# Shaping a minibinder against a Pseudomonas DUF2591 protein

Our target is a DUF2591 domain-containing protein from Pseudomonas: MMRYQTVELNDLEGWWLDYVIAGEVCEYGTNVSWRPGGYGADLTISVRKGPWKKFSPSTLWADAGPLIEEFRISLKHFDQGGWEASLESGESFTHHFPLIAAMKVLAMSKDKDGFQIQMYS

Our starting binder has 69 residues: SKVALALRYSKNRKKYFLLVLDENGEPIEIPEEFLDVMEEMIKKQPSEEEVDKIMEELLKELKEILKKQ

Co-folded model of the target and the binder:
Amino acid sequence: MMRYQTVELNDLEGWWLDYVIAGEVCEYGTNVSWRPGGYGADLTISVRKGPWKKFSPSTLWADAGPLIEEFRISLKHFDQGGWEASLESGESFTHHFPLIAAMKVLAMSKDKDGFQIQMYS
Amino acid sequence: SKVALALRYSKNRKKYFLLVLDENGEPIEIPEEFLDVMEEMIKKQPSEEEVDKIMEELLKELKEILKKQ
Repeated sequence: MMRYQTVELNDLEGWWLDYVIAGEVCEYGTNVSWRPGGYGADLTISVRKGPWKKFSPSTLWADAGPLIEEFRISLKHFDQGGWEASLESGESFTHHFPLIAAMKVLAMSKDKDGFQIQMYS
Repeated sequence: SKVALALRYSKNRKKYFLLVLDENGEPIEIPEEFLDVMEEMIKKQPSEEEVDKIMEELLKELKEILKKQ
């Protein structure tokens, strides 16, 4: 039975955010999956039948850095804490953690209407 | 016992992405045997009418694979 669920940008957190980002930026022919790793519930990605590689851009700078560079994501810190991420195209998003702000603004630029998820059980 | 498939369509990539979820809605590892089946069925970029049928077939295949483990 199919059931639709729209996940709003403000509710897109943790592995859901990493999953959405992986889908938007992964190389053609890659698979995105959940695998055990040293960070608990981290998302992983793999080129088909190749080694699985951890992908956690919302929490790991090593994963986020190339994306920040490619999409020219600007980051601004506020004196009271918190971060604003912005794109040259005008989108912005504010979050307490800088990488979440950056990945949220990137996700926003790829789909402004929310993220439709179809469930089958 | 109880598993679910979560399917997301990326408008930007024009591509489907699929996860296997447990009864609590948490992702689980996709069996390697299922990856080949999943990729073959999703590559066709099915219409909205076809998607539900394909996903039900995928869910059936997944349950059979998991029973063998």

Let's look at the site. The binder's first strand pairs with the target's strand at Gln118 and Tyr120, and its second helix lies against that same tyrosine. Both binder strands face a target helix bearing Trp15, Tyr19 and Glu24. Further along, a binder loop and the first helix reach the target's Ser33, Trp34, Arg35, Lys49 and Trp52.

Every structure and every effect on binding here is computed, and none is measured. Each design makes substitutions in the binder and is compared with the best design so far, initially the starting sequence.

## Arg8Met and Pro27Lys

With Arg8Met and Pro27Lys, the binder is predicted to hold the target far less firmly. The binder's Arg8 normally lies against the target's Tyr19, Val20 and Phe115 and forms a salt bridge with Glu24, while loop residue Pro27 rests on the target's Trp15 and Trp34. Methionine lacks the charge, and lysine the compact ring. No reliable complex emerges, so either could be responsible.

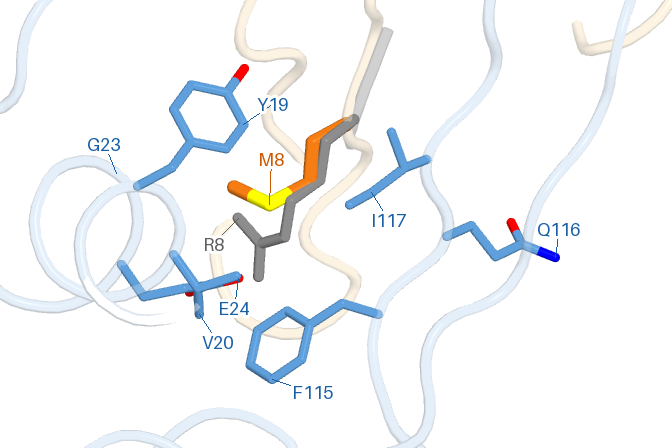
Arg8Met near the target's Tyr19, Val20 and Glu24, with the old side chain gray, the new one orange and target residues blue. In every panel, a dashed line is a polar contact in that particular model; the text goes by what most predictions agree on, which may be fewer bonds.

## Arg8Lys and Asp52Tyr

The Arg8Lys and Asp52Tyr variant performs far worse in the prediction than the best design so far. Lysine keeps the charge but lacks arginine's flat, hydrogen-bonding tip. In the binder's second helix, tyrosine replaces an aspartate that touches the target's Met2 and hydrogen-bonds to Tyr120. The placement is too uncertain to reveal new contacts.

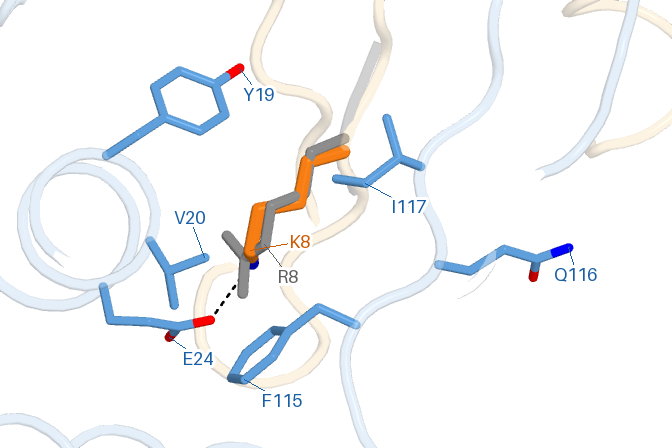
Arg8Lys beside the target's Tyr19, Glu24 and Phe115.

## Asn12Lys and Asp36Glu

The predicted outcome of Asn12Lys and Asp36Glu is a loss of binding. The binder's loop residue Asn12 gives up its hydrogen bond to the target's Glu24, and Asp36, in the first helix, its salt bridge to the target's Lys49. Neither replacement finds a lasting partner, and the binder's Ser10 also releases Glu24. Keeping a charge apparently doesn't guarantee keeping a salt bridge.

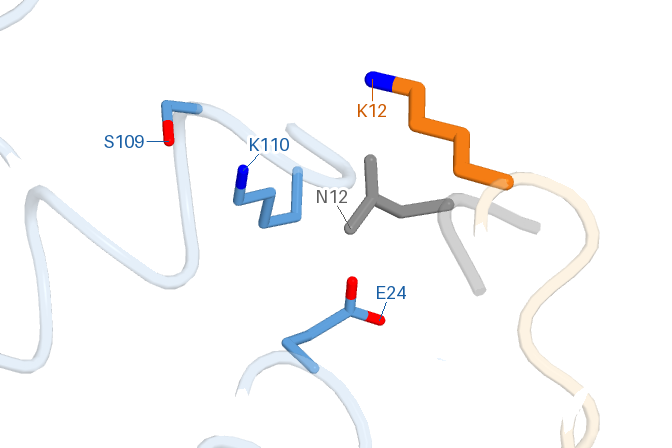
Asn12Lys near the target's Glu24 and Lys110.

## Ala6Trp and Lys11Thr

For Ala6Trp and Lys11Thr, the computed comparison reads far worse, with no dependable binding arrangement. The binder's Ala6 sits against the target's Met119, whereas Lys11 only grazes the target's Asp111 and Asp113. I suspect tryptophan crowds the paired strands, though we can't separate the substitutions.

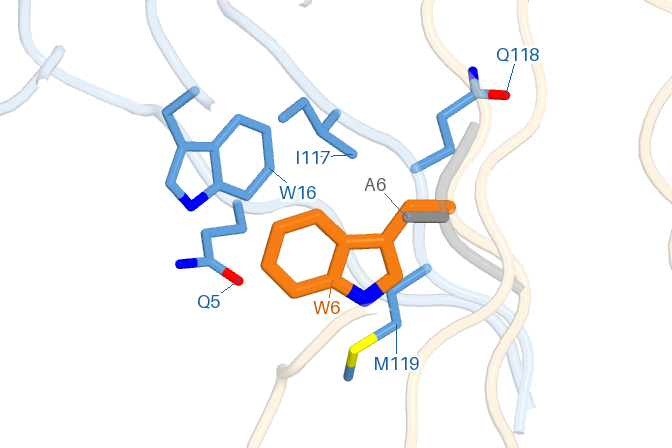
Ala6Trp among the target's Trp16, Ile117 and Met119.

## Arg8His and Asn12Lys

With Arg8His and Asn12Lys, engagement with the target likely fades sharply. Both original side chains bond to the target's Glu24, and histidine is shorter than arginine and usually neutral. Disturbing both may undo this polar cluster, but the model cannot place the binder convincingly.

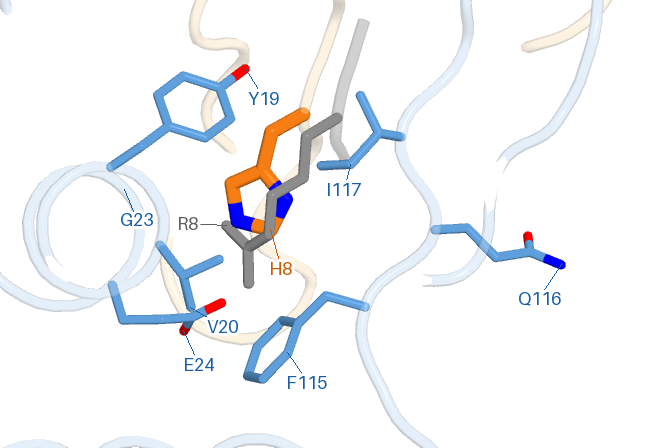
Arg8His beside the target's Tyr19, Val20 and Glu24.

## Arg8Pro and Glu29Met

For Arg8Pro and Glu29Met, we'd expect much weaker binding. Proline suits a strand poorly and cannot replace arginine's bridge to the target's Glu24. In the binder's loop, methionine removes the charge that pairs with the target's Arg35. No trustworthy complex remains to inspect.

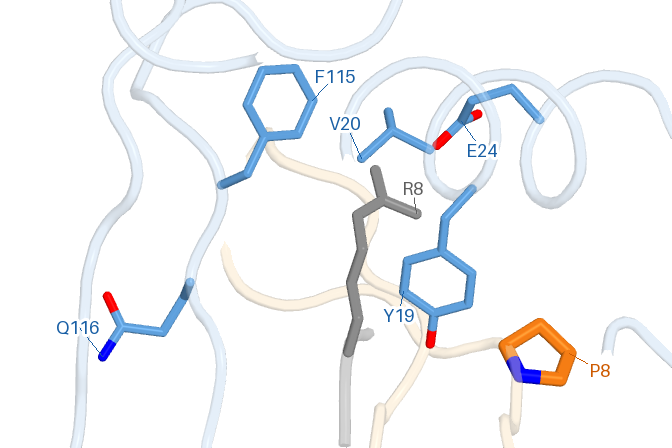
Arg8Pro, overlaid on the earlier design's pose, near the target's Tyr19 and Glu24.

## Arg8Tyr and Asp52Glu

With Arg8Tyr and Asp52Glu, the modelled binder holds the target about as firmly, so we keep the starting design. Tyrosine still lies against the target's Tyr19 and Phe115 and now hydrogen-bonds to Glu24, suggesting that a long, flat side chain with a polar tip can stand in for arginine. The binder's Glu52 touches the target's Met2 and Tyr120 but loses the hydrogen bond.

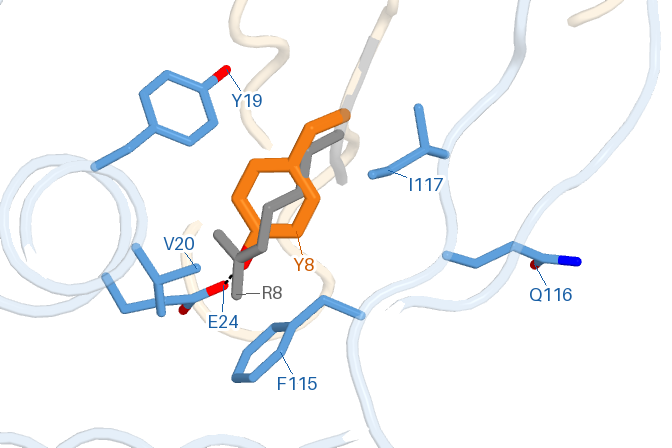
Arg8Tyr beside the target's Tyr19, Glu24 and Phe115.

## Phe17Val and Asp36Tyr

The Phe17Val and Asp36Tyr variant performs far worse in the model, which finds no convincing fit. Phe17, on the binder's second strand, covers the target's Tyr19 and Gly23, and valine is shorter and branched. Tyrosine at 36 cannot form the salt bridge to the target's Lys49. Either change might matter.

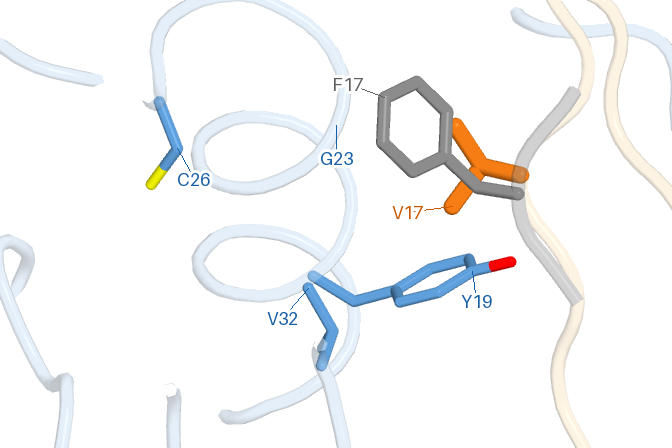
Phe17Val near the target's Tyr19, Gly23 and Val32.

## Ala6Arg and Ile30Leu

The computed outcome of Ala6Arg and Ile30Leu is a large loss of binding. Arginine brings bulk and charge to where alanine meets the target's Met119, while leucine reshapes a loop residue touching the target's Ser33. Crowding at binder position 6 is again plausible, but the binder's location is unresolved.

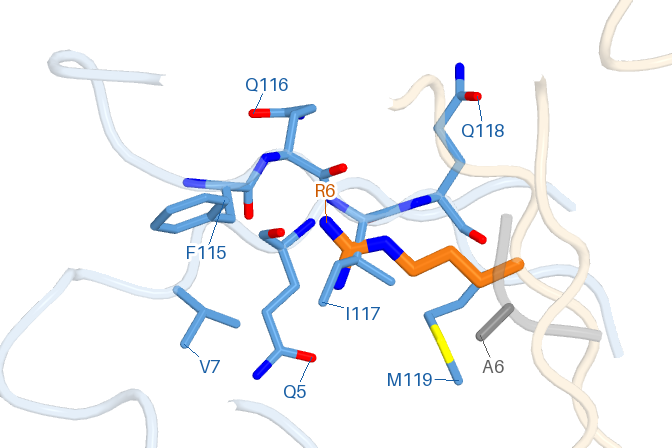
Ala6Arg, overlaid on the earlier design's pose, near the target's Ile117 and Met119.

## Leu5Phe and Pro27Glu

Leu5Phe and Pro27Glu come out far worse in the prediction, without a credible complex. The binder's Leu5 pairs with the target's Tyr120 through its backbone, which phenylalanine could in principle preserve. Glutamate, like lysine earlier, puts a charge where proline meets the target's Trp15 and Trp34, a possible shared cause.

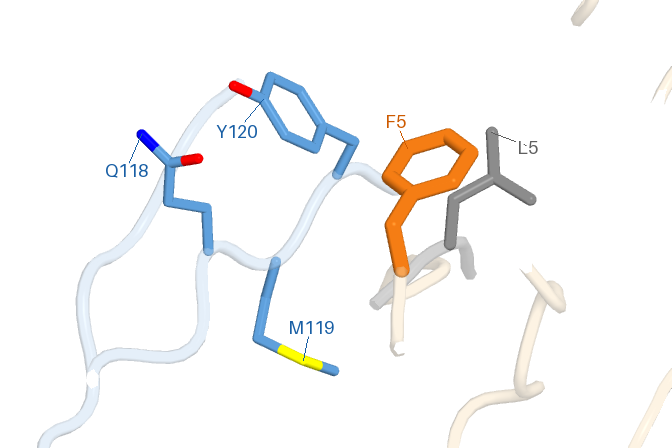
Leu5Phe, overlaid on the earlier design's pose, beside the target's Gln118, Met119 and Tyr120.

## Ala4Ile and Leu7Val

With Ala4Ile and Leu7Val, engagement likely intensifies, and we carry both forward. Binder position 4 trades contact with the target's Ser121 for hydrophobic Met119. Valine gives up leucine's packing against the target's Gln118 but keeps the backbone bond to it and the contact with Tyr120, which the binder's Glu56 and Leu59 now also touch. Both new residues are beta-branched, which may steady the strand.

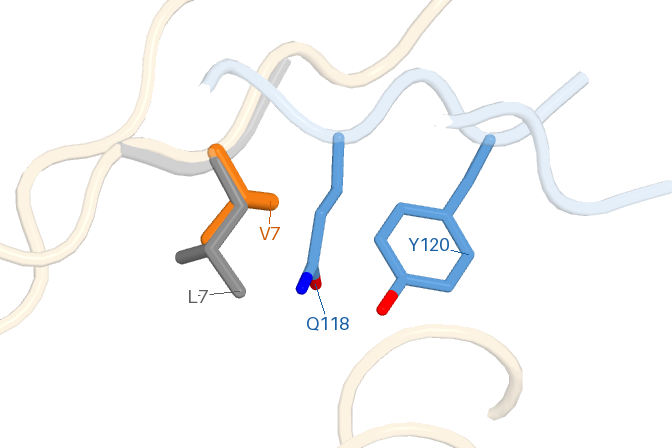
Leu7Val beside the target's Gln118 and Tyr120.

## Ile4Leu and Ala6Val

For Ile4Leu and Ala6Val, we'd expect far weaker binding than the best design so far. Leucine still touches the target's Met119, but position 6 moves from Met119 to the target's Trp16. Distant contacts with the target's Asn31, Ser33 and Arg35 disappear, so perhaps even valine is large enough to shift the binder.

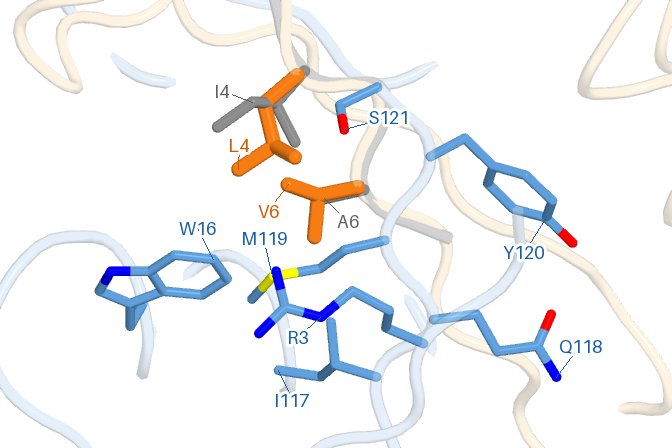
Ala6Val and Ile4Leu near the target's Trp16, Ile117 and Met119.

## Val7Leu and Asn12Phe

With Val7Leu and Asn12Phe, the binder is predicted to hold less firmly. Leucine regains its packing against the target's Gln118. Phenylalanine leans on the target's Lys110 but cannot make asparagine's hydrogen bond to Glu24, and the binder's Phe17 slips off the target's Tyr19. The added packing apparently doesn't compensate.

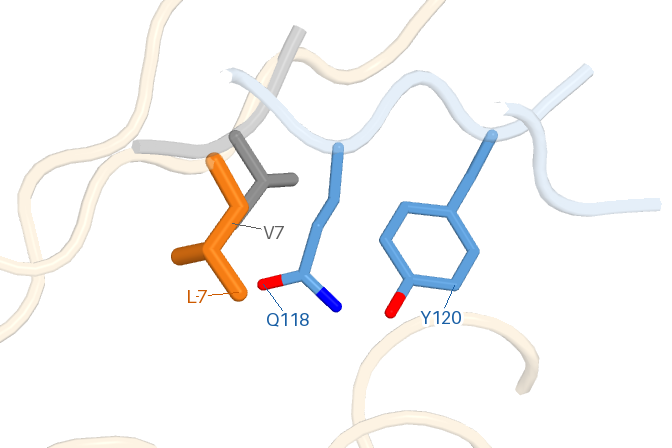
Val7Leu beside the target's Gln118 and Tyr120.

## Phe17Ser and Ile30Gln

In the model, Phe17Ser and Ile30Gln perform on par with the best design so far, and neither is kept. Serine loses the target's Gly23 but retains packing and a backbone hydrogen bond with Tyr19, so a ring seems dispensable. Glutamine still touches the target's Ser33, without the backbone bond. A new bridge from the binder's Arg8 to the target's Asp111 may offset these losses.

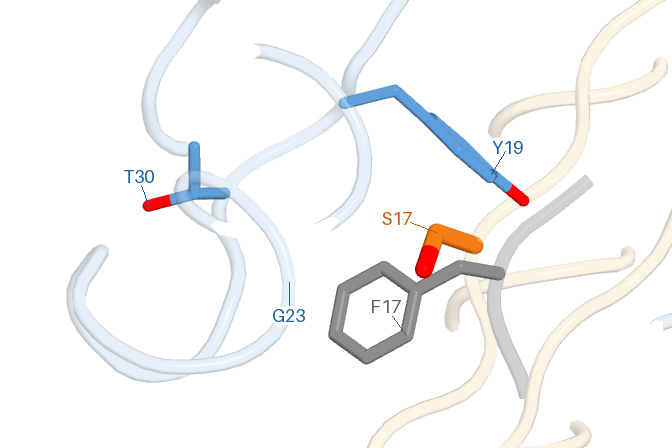
Phe17Ser near the target's Tyr19, Gly23 and Thr30.

## Arg8Thr and Ile30Trp

The predicted outcome of Arg8Thr and Ile30Trp is a loss of binding. Threonine hydrogen-bonds to the target's Tyr19 but gives up arginine's packing and its bridge to Glu24, probably for lack of reach. Tryptophan touches the target's Ser33 without the backbone bond, and the binder's Leu35 shifts from the target's Trp52 to Lys49.

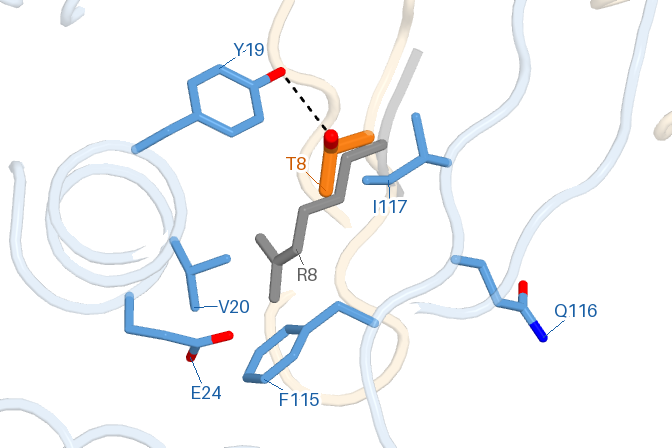
Arg8Thr beside the target's Tyr19, Val20 and Glu24.

## Phe17Met and Asp52Tyr

Phe17Met and Asp52Tyr come out far better in the prediction, and both are carried forward. Flexible methionine keeps the contacts with the target's Tyr19 and Gly23 and also reaches Val32. The binder's Tyr52 exchanges a hydrogen bond to the target's Tyr120 for packing against it, while still touching Met2. The binder's Arg8 adds a bridge to the target's Asp111, and Asn12 switches from the target's Glu24 to the Lys110 backbone.

Better hydrophobic coverage may explain the gain, though neither substitution is tested alone. Since Asp52Tyr is tolerated here, Arg8Lys becomes the likelier culprit in their earlier pairing.

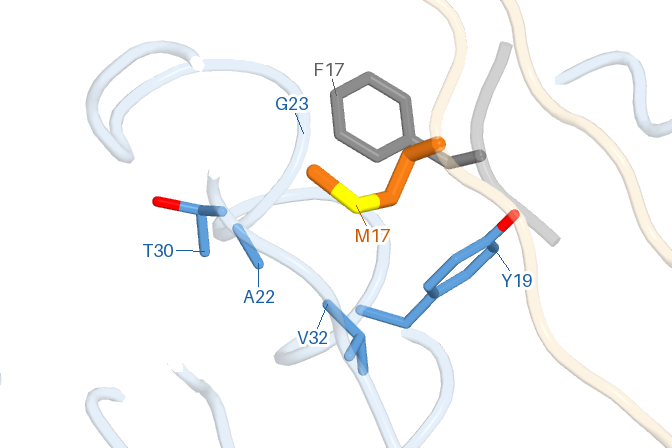
Phe17Met among the target's Tyr19, Gly23 and Val32.

## Val7Tyr and Lys63Gln

With Val7Tyr and Lys63Gln, engagement likely fades sharply. Tyrosine keeps the backbone bond to the target's Gln118 but packs against that residue instead of Tyr120, and the binder's Tyr52 loses Tyr120 too. Lys63, in the binder's second helix, only brushes the target's Ser121, and glutamine makes no lasting contact. The bulky ring at 7 seems the likelier cause.

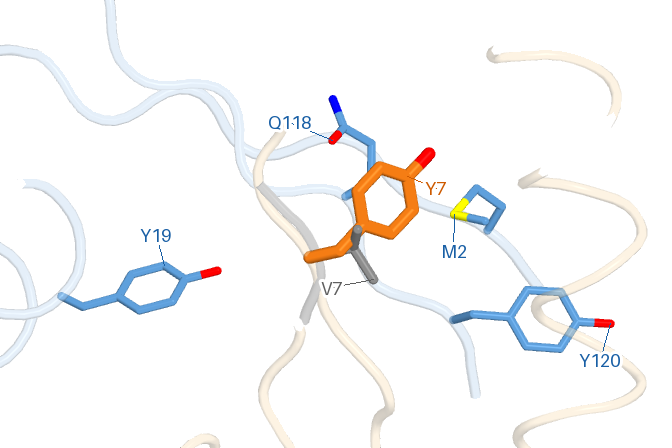
Val7Tyr near the target's Met2, Gln118 and Tyr120.

## Glu29Lys and Asp36Lys

For Glu29Lys and Asp36Lys, we'd expect much weaker binding. Both reverse a charge facing a positive target residue, so repulsion is plausible. The salt bridges to the target's Arg35 and Lys49 vanish, as does the backbone pairing with Trp34. The binder's Lys29 merely skims the target's Trp52, and Lys36 finds no stable partner.

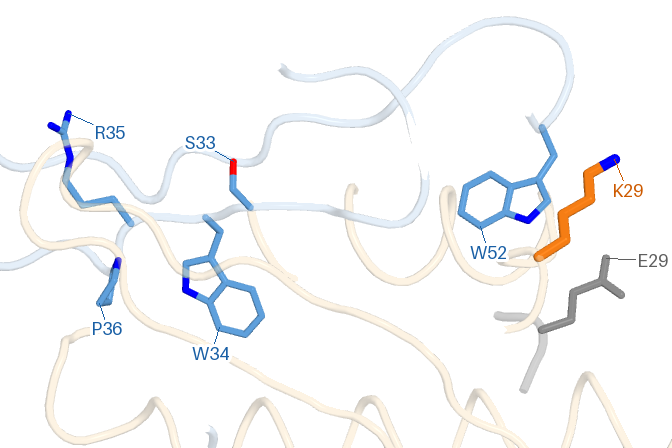
Glu29Lys near the target's Trp34, Arg35 and Trp52.

## What this target wants

The best design overall carries Ala4Ile, Leu7Val, Phe17Met and Asp52Tyr, and is predicted to bind far better than the start, with a confidently modelled interface: SKVILAVRYSKNRKKYMLLVLDENGEPIEIPEEFLDVMEEMIKKQPSEEEVYKIMEELLKELKEILKKQ

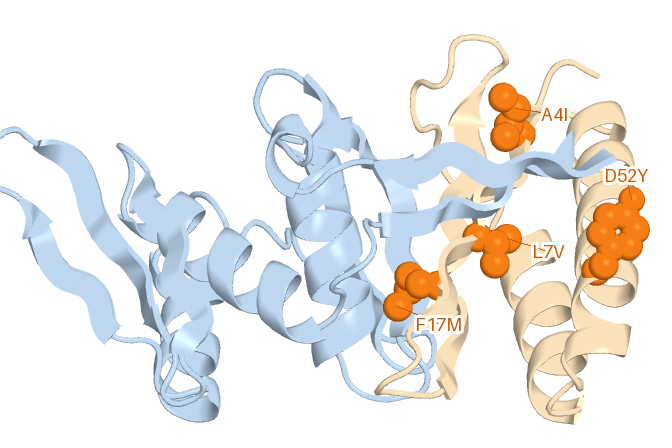
The final complex, with the target pale blue, the binder pale orange and side chains that differ from the start as orange spheres.

Substitutions always come in pairs here, so single-position lessons are inferences. The predictions favor a first strand paired with the target's Gln118 and Tyr120, with beta-branched hydrophobic residues at binder positions 4 and 7 and alanine at 6. They favor methionine at 17 against the target's Tyr19 and Val32, tyrosine at 52 against the target's Met2 and Tyr120, and proline at 27 against the target's Trp15 and Trp34.

On the polar side, they favor arginine at binder position 8 reaching the target's Glu24, with tyrosine a possible substitute, along with asparagine at 12. The binder's Glu29 and Asp36 should stay opposite the target's Arg35 and Lys49. The models argue against enlarging position 6, a bulky ring at 7, a short side chain at 8, a charge at 27, and positive charges at 29 and 36.